# Editing a nanobody against a DUF1488 protein

The target is a DUF1488 domain-containing protein from Paraburkholderia, possibly a single domain of it.

Target sequence: MSSHLLIWAAVSHNSDGVVFQVRIAHGLQRFYVSRRVLEDVFDLERRASDARQLELFYQSLERIQVRASKKRSIASSDTVALLTTDFIPSGKKDSRSDLHTAARSAM

Starting nanobody, numbered sequentially along the chain: QVQLVESGGGLVQAGGSLRLSCAASGFISNINLIAWYRQAPGKEREWVAAIFRGIDSTKYADSVKGRFTISRDNAKNTVYLQMNSLKPEDTAVYYCYVFTGDEYWGQGTQVTVSA

Here is the predicted structure of the unmutated complex.
């Protein structure tokens, strides 16, 4: 589970995605998910309104926060962009995921 | 209960080609991500190629760009990995992966590239 607490989210000034801020162990971290990432990863429709971008962001918040928690900036003032590749699992063994898959295969 | 089944692995000489296939045993709705992973002996499993549903955006690991191509045939509900210009470093078990909100993994197919 993500330990981040969402503080705020807003559509960028040029209607090109969502900027959001979360509380982390050492303060606040700002993140950005572009319109393109919303389209590629979260199936946002073309020409979506600002309201629609934000709606989809909130519908997908848990998944976004999980990936944000794994990508932090050393510099506290930086906005960290989440890229499409950040939503591809690394493949490193997660004992819970691997056990779940193995159990299904055995059944 | 959906199972993913990989096929097309085998032994091939360096410079050769193989095409891997991944078929689902049943209906899967709301596919968000389809990907191929590989695990070489003594190494962690690593991502190779992916297709996101949204606009059919394809992404590749740097080690395979220009040599591997991921594609899908919606009519056959099948995903392919075309592997060209194969190198001994590509030797691994290749796994198909699907994400819908739930994760689905295949059992893997062995690819062995001899020098």
């Amino acid at each position: 589970m993500s330990s981040h607490l969402l503080i705020w989210a807003a559509v960028s000034h040029n209607s090109d995605g969502v900027v959001f801020q979360v509380r982390i162990a050492h303060g606040l971290q700002r993140f950005y998910v572009s319109r393109r990432v919303l389209e590629d990863v979260f199936d946002l429709e073309r020409r979506a309104s600002d309201a629609r971008q934000l709606e989809l962001f909130y519908q997908s918040l848990e998944r976004i926060q999980v990936r944000a928690s794994k990508k932090r900036s050393i510099a506290s003032s930086d906005t960290v962009a989440l890229l499409t590749t950040d939503f591809i699992p690394s493949g490193k063994k997660d004992s819970r995921s691997d056990l779940h898959t193995a159990a299904r295969s055995a059944m | 209960q959906v199972q993913l089944v990989e096929s097309g692995g085998g032994l091939v000489q360096a410079g050769g080609s193989l095409r891997l296939s991944c078929a689902a045993s049943g209906f899967i709705s709301n596919i968000n991500l389809i990907a191929w992973y590989r695990q070489a002996p003594g190494k962690e499993r690593e991502w190779v190629a992916a297709i996101f549903r949204g606009i059919d955006s394809t992404k590749y690991a740097d080690s395979v760009k220009g040599r591997f191509t991921i594609s899908r045939d919606n009519a056959k509900n099948t995903v392919y990995l075309q592997m060209n210009s194969l190198k001994p470093e590509d030797t691994a078990v290749y796994y198909c992966y699907v994400f819908t909100g739930d994760e689905y993994w295949g059992q893997g197919t062995q690819v062995t590239v001899s020098a």

However plausible they seem, the structures and binding effects described here are computed predictions, and none has been measured.

Round 1. Asn32Ser/Ile55Thr/Ser57Leu/Phe99Tyr is expected to help. The binder's CDR2 makes new contacts: where Ile55 only grazed the target, Thr55 lies against target Glu39 and Asp40 and hydrogen bonds to the latter, a natural pairing of hydroxyl and carboxylate. Leu57 reaches target Asp40 and Thr84, whereas serine had no lasting partner. Ser32 in CDR1 keeps the asparagine's hydrogen bonds to target Arg63 and the Val41 backbone, and Tyr99 in CDR3 rests on Arg63 as phenylalanine did. Binder Phe52 loses touch with target Phe87. The added CDR2 contacts are a plausible source of the gain, though no edit is tested alone. This variant becomes the parent sequence.

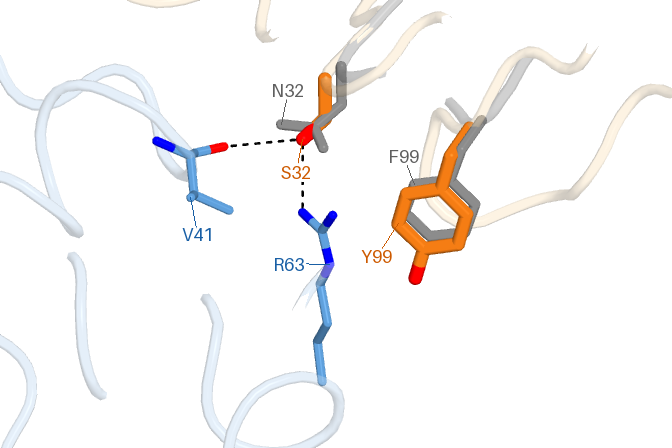
Asn32Ser and Phe99Tyr near target Val41 and Arg63, with old side chains in gray, new ones in orange and target residues in blue. These views use one predicted model apiece and draw its polar contacts as dashes; the text goes by what most predictions agree on, which may be fewer bonds.

Round 2. With Ile31His/Ser32Gly/Leu33Ile/Thr55Gly, predicted affinity falls sharply. In CDR1, His31 gains a hydrogen bond to target Asp43, and Ile33 settles against target Val41, Phe87 and Ile88. The two glycines, however, give up the hydrogen bonds that Ser32 made to target Val41 and Arg63 and that Thr55 made to Asp40. The binder shifts, gaining a salt bridge from its Glu103 to target Arg63 but losing the bond from its Arg45 to the target Gly91 backbone. The new contacts probably cannot replace these polar anchors. The parent sequence stays.

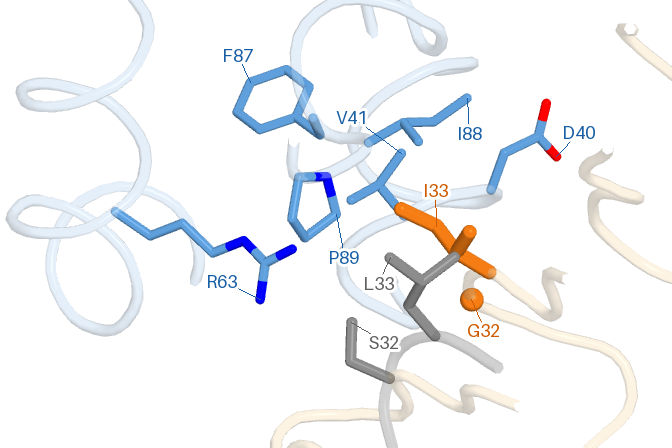
Leu33Ile and Ser32Gly with target Asp40, Val41, Arg63, Phe87, Ile88 and Pro89.

Round 3. Phe52Ile/Thr55Gly is expected to hurt badly, and no reliable complex emerges. In the parent sequence, the Phe52 ring in CDR2 spans target Val41, Thr84 and Ile88. Isoleucine is also hydrophobic, but its shorter, branched shape may cover that patch poorly. Thr55 loses its hydrogen-bonding hydroxyl at the same time, so either edit could be responsible. Neither is kept.

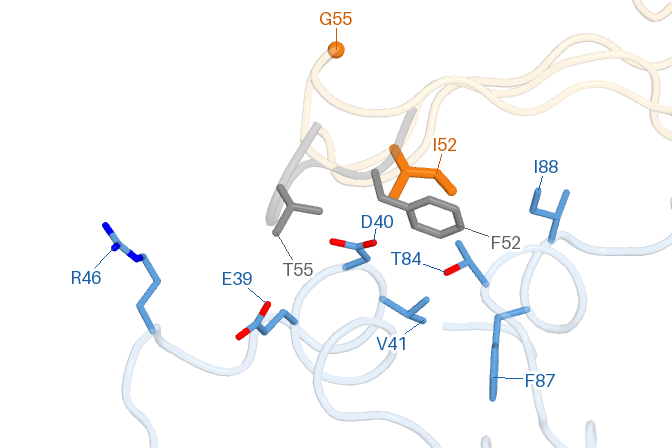
Phe52Ile and Thr55Gly with target Glu39, Asp40, Val41, Thr84 and Ile88.

Round 4. Leu57Phe alone brings a steep fall in predicted affinity and leaves the binder's placement uncertain. Leucine fits against target Asp40 and Thr84, both of which border the patch covered by binder Phe52. A second rigid ring may be too bulky while Phe52 is present. The parent sequence keeps Leu57.

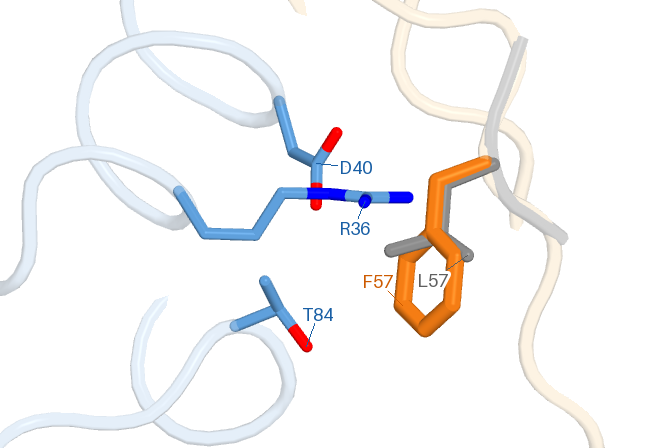
Leu57Phe, laid onto the parent's pose, near target Arg36, Asp40 and Thr84.

Round 5. Predicted affinity drops heavily for Ala50Met/Phe52Trp/Leu57Lys/Tyr99Phe, with no dependable binding mode. Binder Ala50 and Phe52 both touch target Ile88, so enlarging them together could crowd that spot. Lys57 also puts a charge where leucine supplied nonpolar packing. Phe99 is a less likely culprit, since it lay against target Arg63 in the starting design. The effects cannot be separated, and all four edits are dropped.

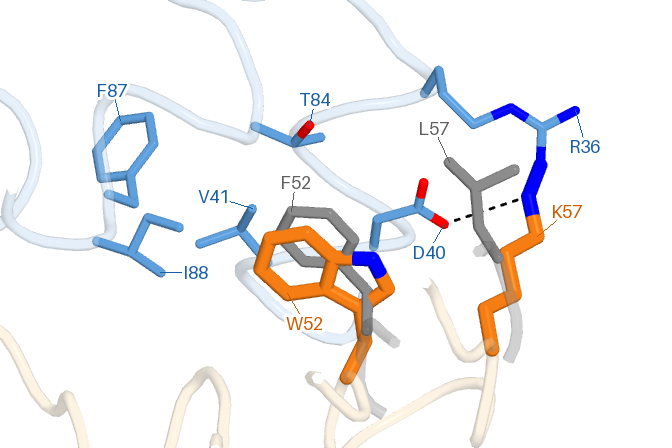
Phe52Trp and Leu57Lys with target Arg36, Asp40, Val41, Thr84, Phe87 and Ile88.

Round 6. Leu33Glu is expected to do severe harm, and the variant cannot be placed on the target with confidence. Binder Leu33 only brushes target Arg63, Phe87, Ile88 and Pro89, but most of these neighbors are nonpolar. Burying a carboxylate among them probably costs more than the nearby arginine can repay. A residue with light contacts can thus still be sensitive to substitution, and Leu33 stays.

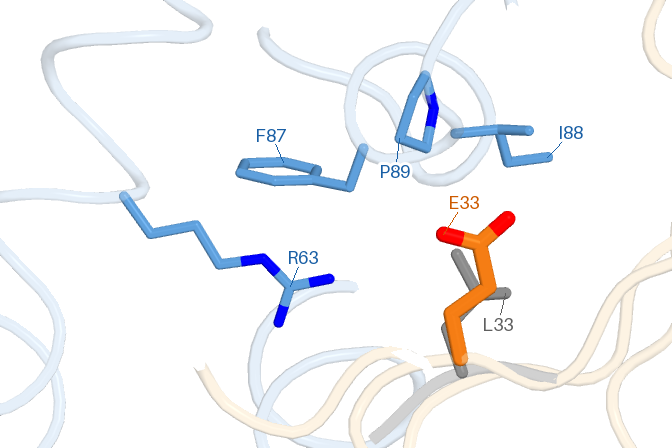
Leu33Glu, laid onto the parent's pose, beside target Arg63, Phe87, Ile88 and Pro89.

Round 7. Phe52Pro/Arg53Tyr lowers predicted affinity. The binder adopts a different pose in which neither new CDR2 residue keeps hold of the target. Proline removes the ring that covered target Val41, Thr84 and Ile88 and constrains the backbone. Arg53 only skims target Asp40 in the parent sequence, but tyrosine removes a positive charge near an acidic surface. Either change may contribute, and neither is retained.

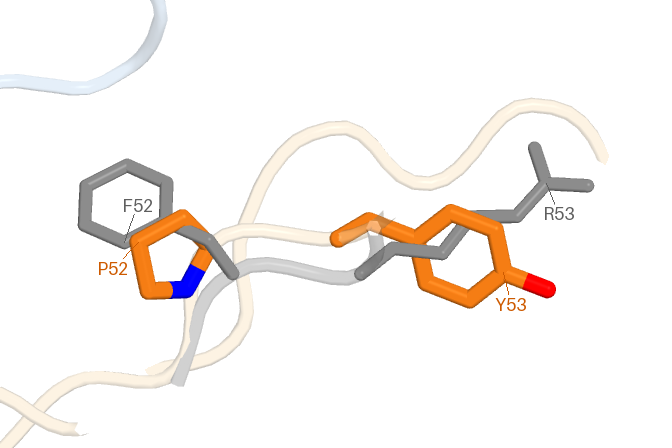
Phe52Pro and Arg53Tyr, with the old binder laid onto the new pose and no target residue close enough to draw.

Round 8. Tyr97Asn causes a large fall in predicted affinity, and no convincing complex forms. Binder Tyr97, at the base of CDR3, lies against the nonpolar ring of target Pro89. A short, polar amide probably offers that ring too little hydrophobic surface. The parent sequence is unchanged.

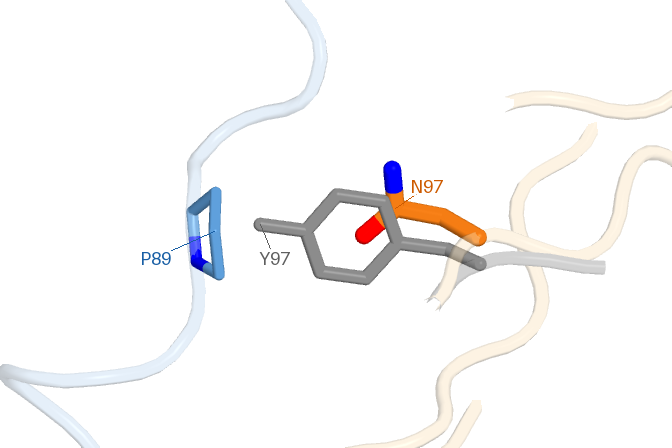
Tyr97Asn beside target Pro89.

Round 9. Predicted affinity rises with Gly54Ala/Tyr97Leu. In CDR2, Ala54 trades glycine's backbone hydrogen bond to target Asp40 for packing against Asp43. Leu97 maintains the contact with target Pro89, so that position does not seem to need an aromatic ring. Binder Leu33 now presses on target Ile88 and Pro89, and binder Tyr99 also reaches Pro89, although Thr55 loses contact with target Glu39. Closer packing around the proline may explain the gain, but the credit belongs to the pair. Both edits enter the parent sequence.

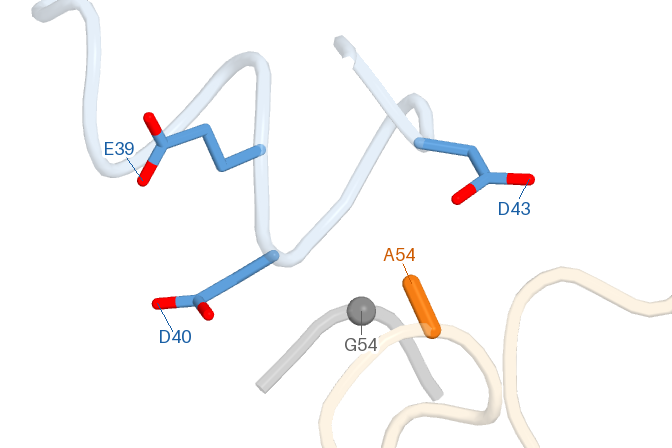
Gly54Ala with target Glu39, Asp40 and Asp43.

Round 10. Tyr104Trp leaves predicted affinity essentially level. The CDR3 tyrosine has no regular partner, while tryptophan touches target Ser105, and a shift in pose brings binder Gln1 against target Ala103. These contacts with the target's C-terminal end lie outside the main site and apparently add little. Tyr104 is kept.

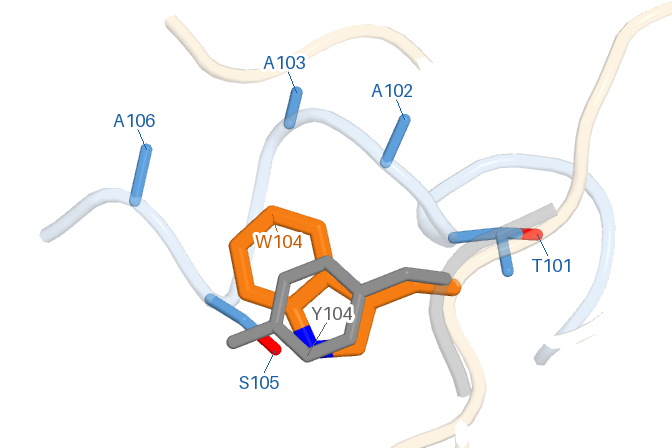
Tyr104Trp near target Thr101, Ala102, Ala103, Ser105 and Ala106.

Round 11. Asp102Leu is expected to make little difference. Neither side chain at this CDR3 position makes lasting contact with the target, so the added hydrophobic surface appears to go unused. The edit is not carried forward.

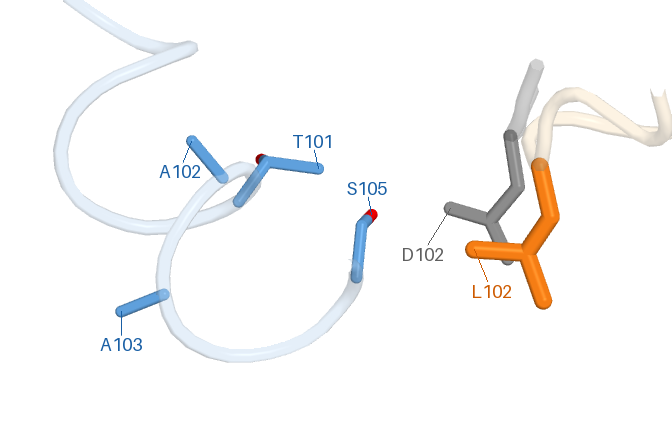
Asp102Leu with target Thr101, Ala102, Ala103 and Ser105.

Round 12. Ser29Asn/Ser32Tyr/Phe52Ser/Leu57Phe is expected to hurt. Binder position 29 stays clear of the target. Tyr32 packs against target Val41, Phe42 and Arg63 and still hydrogen bonds to the arginine, but loses the bond to the Val41 backbone. Ser52 bonds to the target Asp40 backbone while giving up the ring's contacts with Val41, Thr84 and Ile88. In the shifted pose, binder Asp56 forms a salt bridge with target Arg36, and Phe57 lies on target Asp40 and Thr84. Unlike in round 4, Phe57 finds a place, perhaps because Ser52 leaves room. The lost hydrophobic cover may outweigh these gains, and the parent sequence stands.

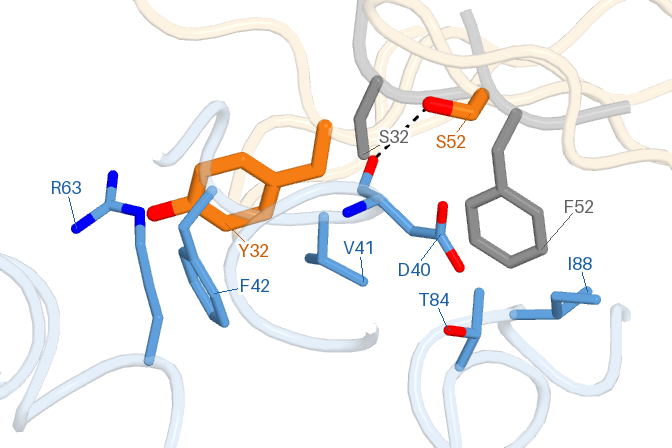
Ser32Tyr and Phe52Ser with target Asp40, Val41, Phe42, Arg63, Thr84 and Ile88.

Round 13. Asp102Gly raises predicted affinity. Neither residue touches the target consistently, so the contacts do not explain the result. Leucine removed the same charge without benefit, which suggests that glycine's backbone freedom may suit the CDR3 loop. Gly102 joins the parent sequence.

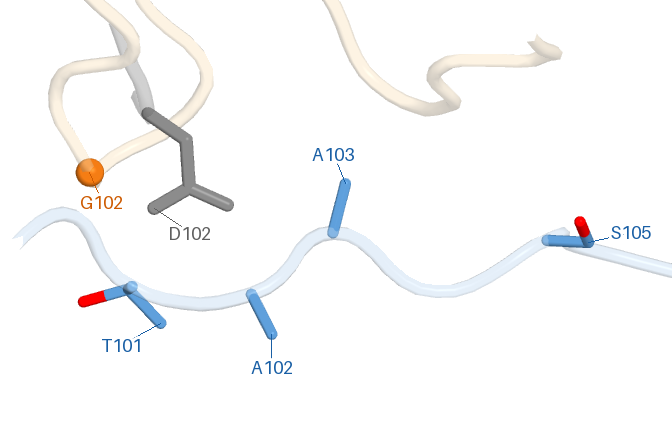
Asp102Gly with target Thr101, Ala102, Ala103 and Ser105.

Round 14. Predicted affinity holds about steady with Asp56Asn/Thr100Val. These CDR2 and CDR3 positions have no persistent target partner before or after. Elsewhere, binder Glu103 gains contact with target Pro89, while Tyr99 loses it and Leu33 parts from target Ile88. These small rearrangements bring no clear advantage, and the edits are set aside.

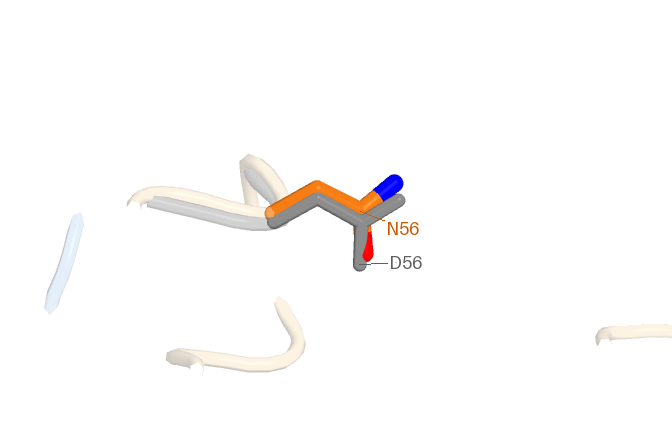
Asp56Asn, with no target residue close enough to draw.

Round 15. Ala50Ser is expected to hurt greatly. Serine still touches target Ile88 as alanine did, and the only contact lost is between binder Tyr37 and target Ser90, which hardly accounts for so large an effect. A likely cost is burying a hydroxyl against a hydrophobic side chain. Ala50 remains.

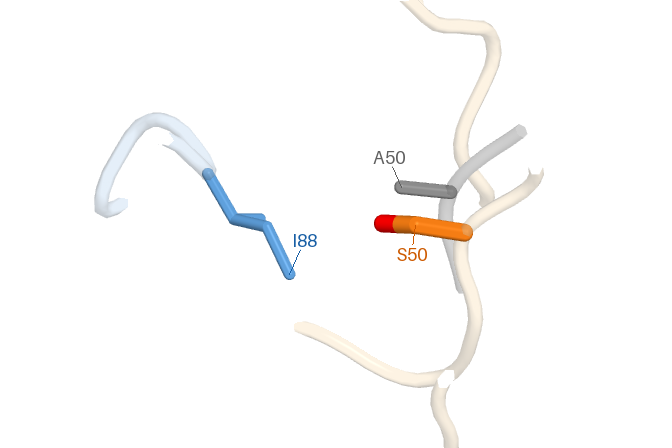
Ala50Ser against target Ile88.

Round 16. With Leu97Gly, predicted affinity plunges and the binder has no well-defined placement. Glycine removes the side chain that supported target Pro89. Tyrosine and leucine both serve here, whereas asparagine and glycine do not, which points to a need for nonpolar bulk. The edit is discarded.

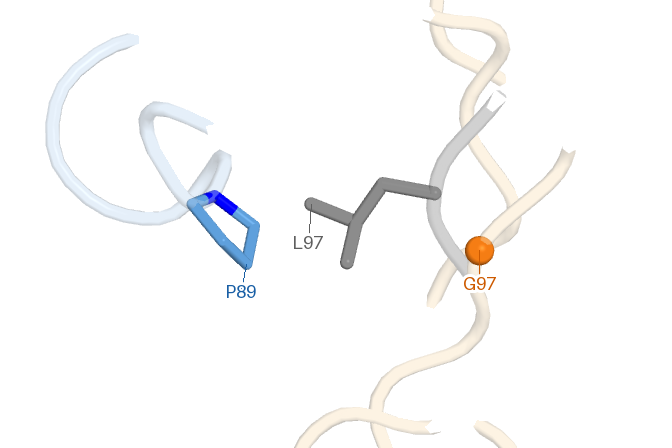
Leu97Gly beside target Pro89.

The best design is the parent sequence from round 13, carrying Asn32Ser/Gly54Ala/Ile55Thr/Ser57Leu/Tyr97Leu/Phe99Tyr/Asp102Gly. Its interface is modelled with confidence, and its predicted affinity is far above that of the starting nanobody.

Final sequence: QVQLVESGGGLVQAGGSLRLSCAASGFISNISLIAWYRQAPGKEREWVAAIFRATDLTKYADSVKGRFTISRDNAKNTVYLQMNSLKPEDTAVYYCLVYTGGEYWGQGTQVTVSA

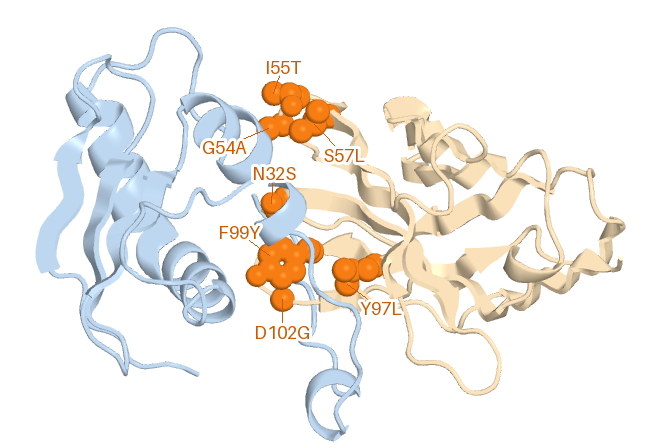
The final complex, with the target in pale blue, the binder in pale orange and side chains that differ from the start as orange spheres.

Against this target, the predictions favor a close, nonpolar fit around its Ile88 and Pro89. Binder Leu33, Trp47, Ala50 and Phe52 surround the isoleucine, while Leu33, Tyr37, Leu97 and Tyr99 meet the proline. Position 50 does best small and nonpolar, and position 97 with a sizable hydrophobic side chain. Phe52 also covers target Val41 and Thr84, with leucine preferred beside it at 57. Every variant replacing Phe52 is predicted to bind less well, though each carries other edits.

Around this core, the favored design keeps its polar anchors. Binder Ser32 bonds to target Arg63 and the Val41 backbone, Thr55 bonds to target Asp40, and Arg53 forms a salt bridge with target Asp43, against which Ala54 packs. Framework Tyr37 and Arg45, never varied, hold the target backbone at Pro89 and Gly91. Away from direct contact, glycine is favored at binder position 102.

The predictions argue against a negative charge at binder position 33, a hydroxyl at 50, a small or polar residue at 97 and a second ring at 57 alongside Phe52. They also suggest caution about trading the hydrogen bonds at 32 and 55 for new contacts elsewhere.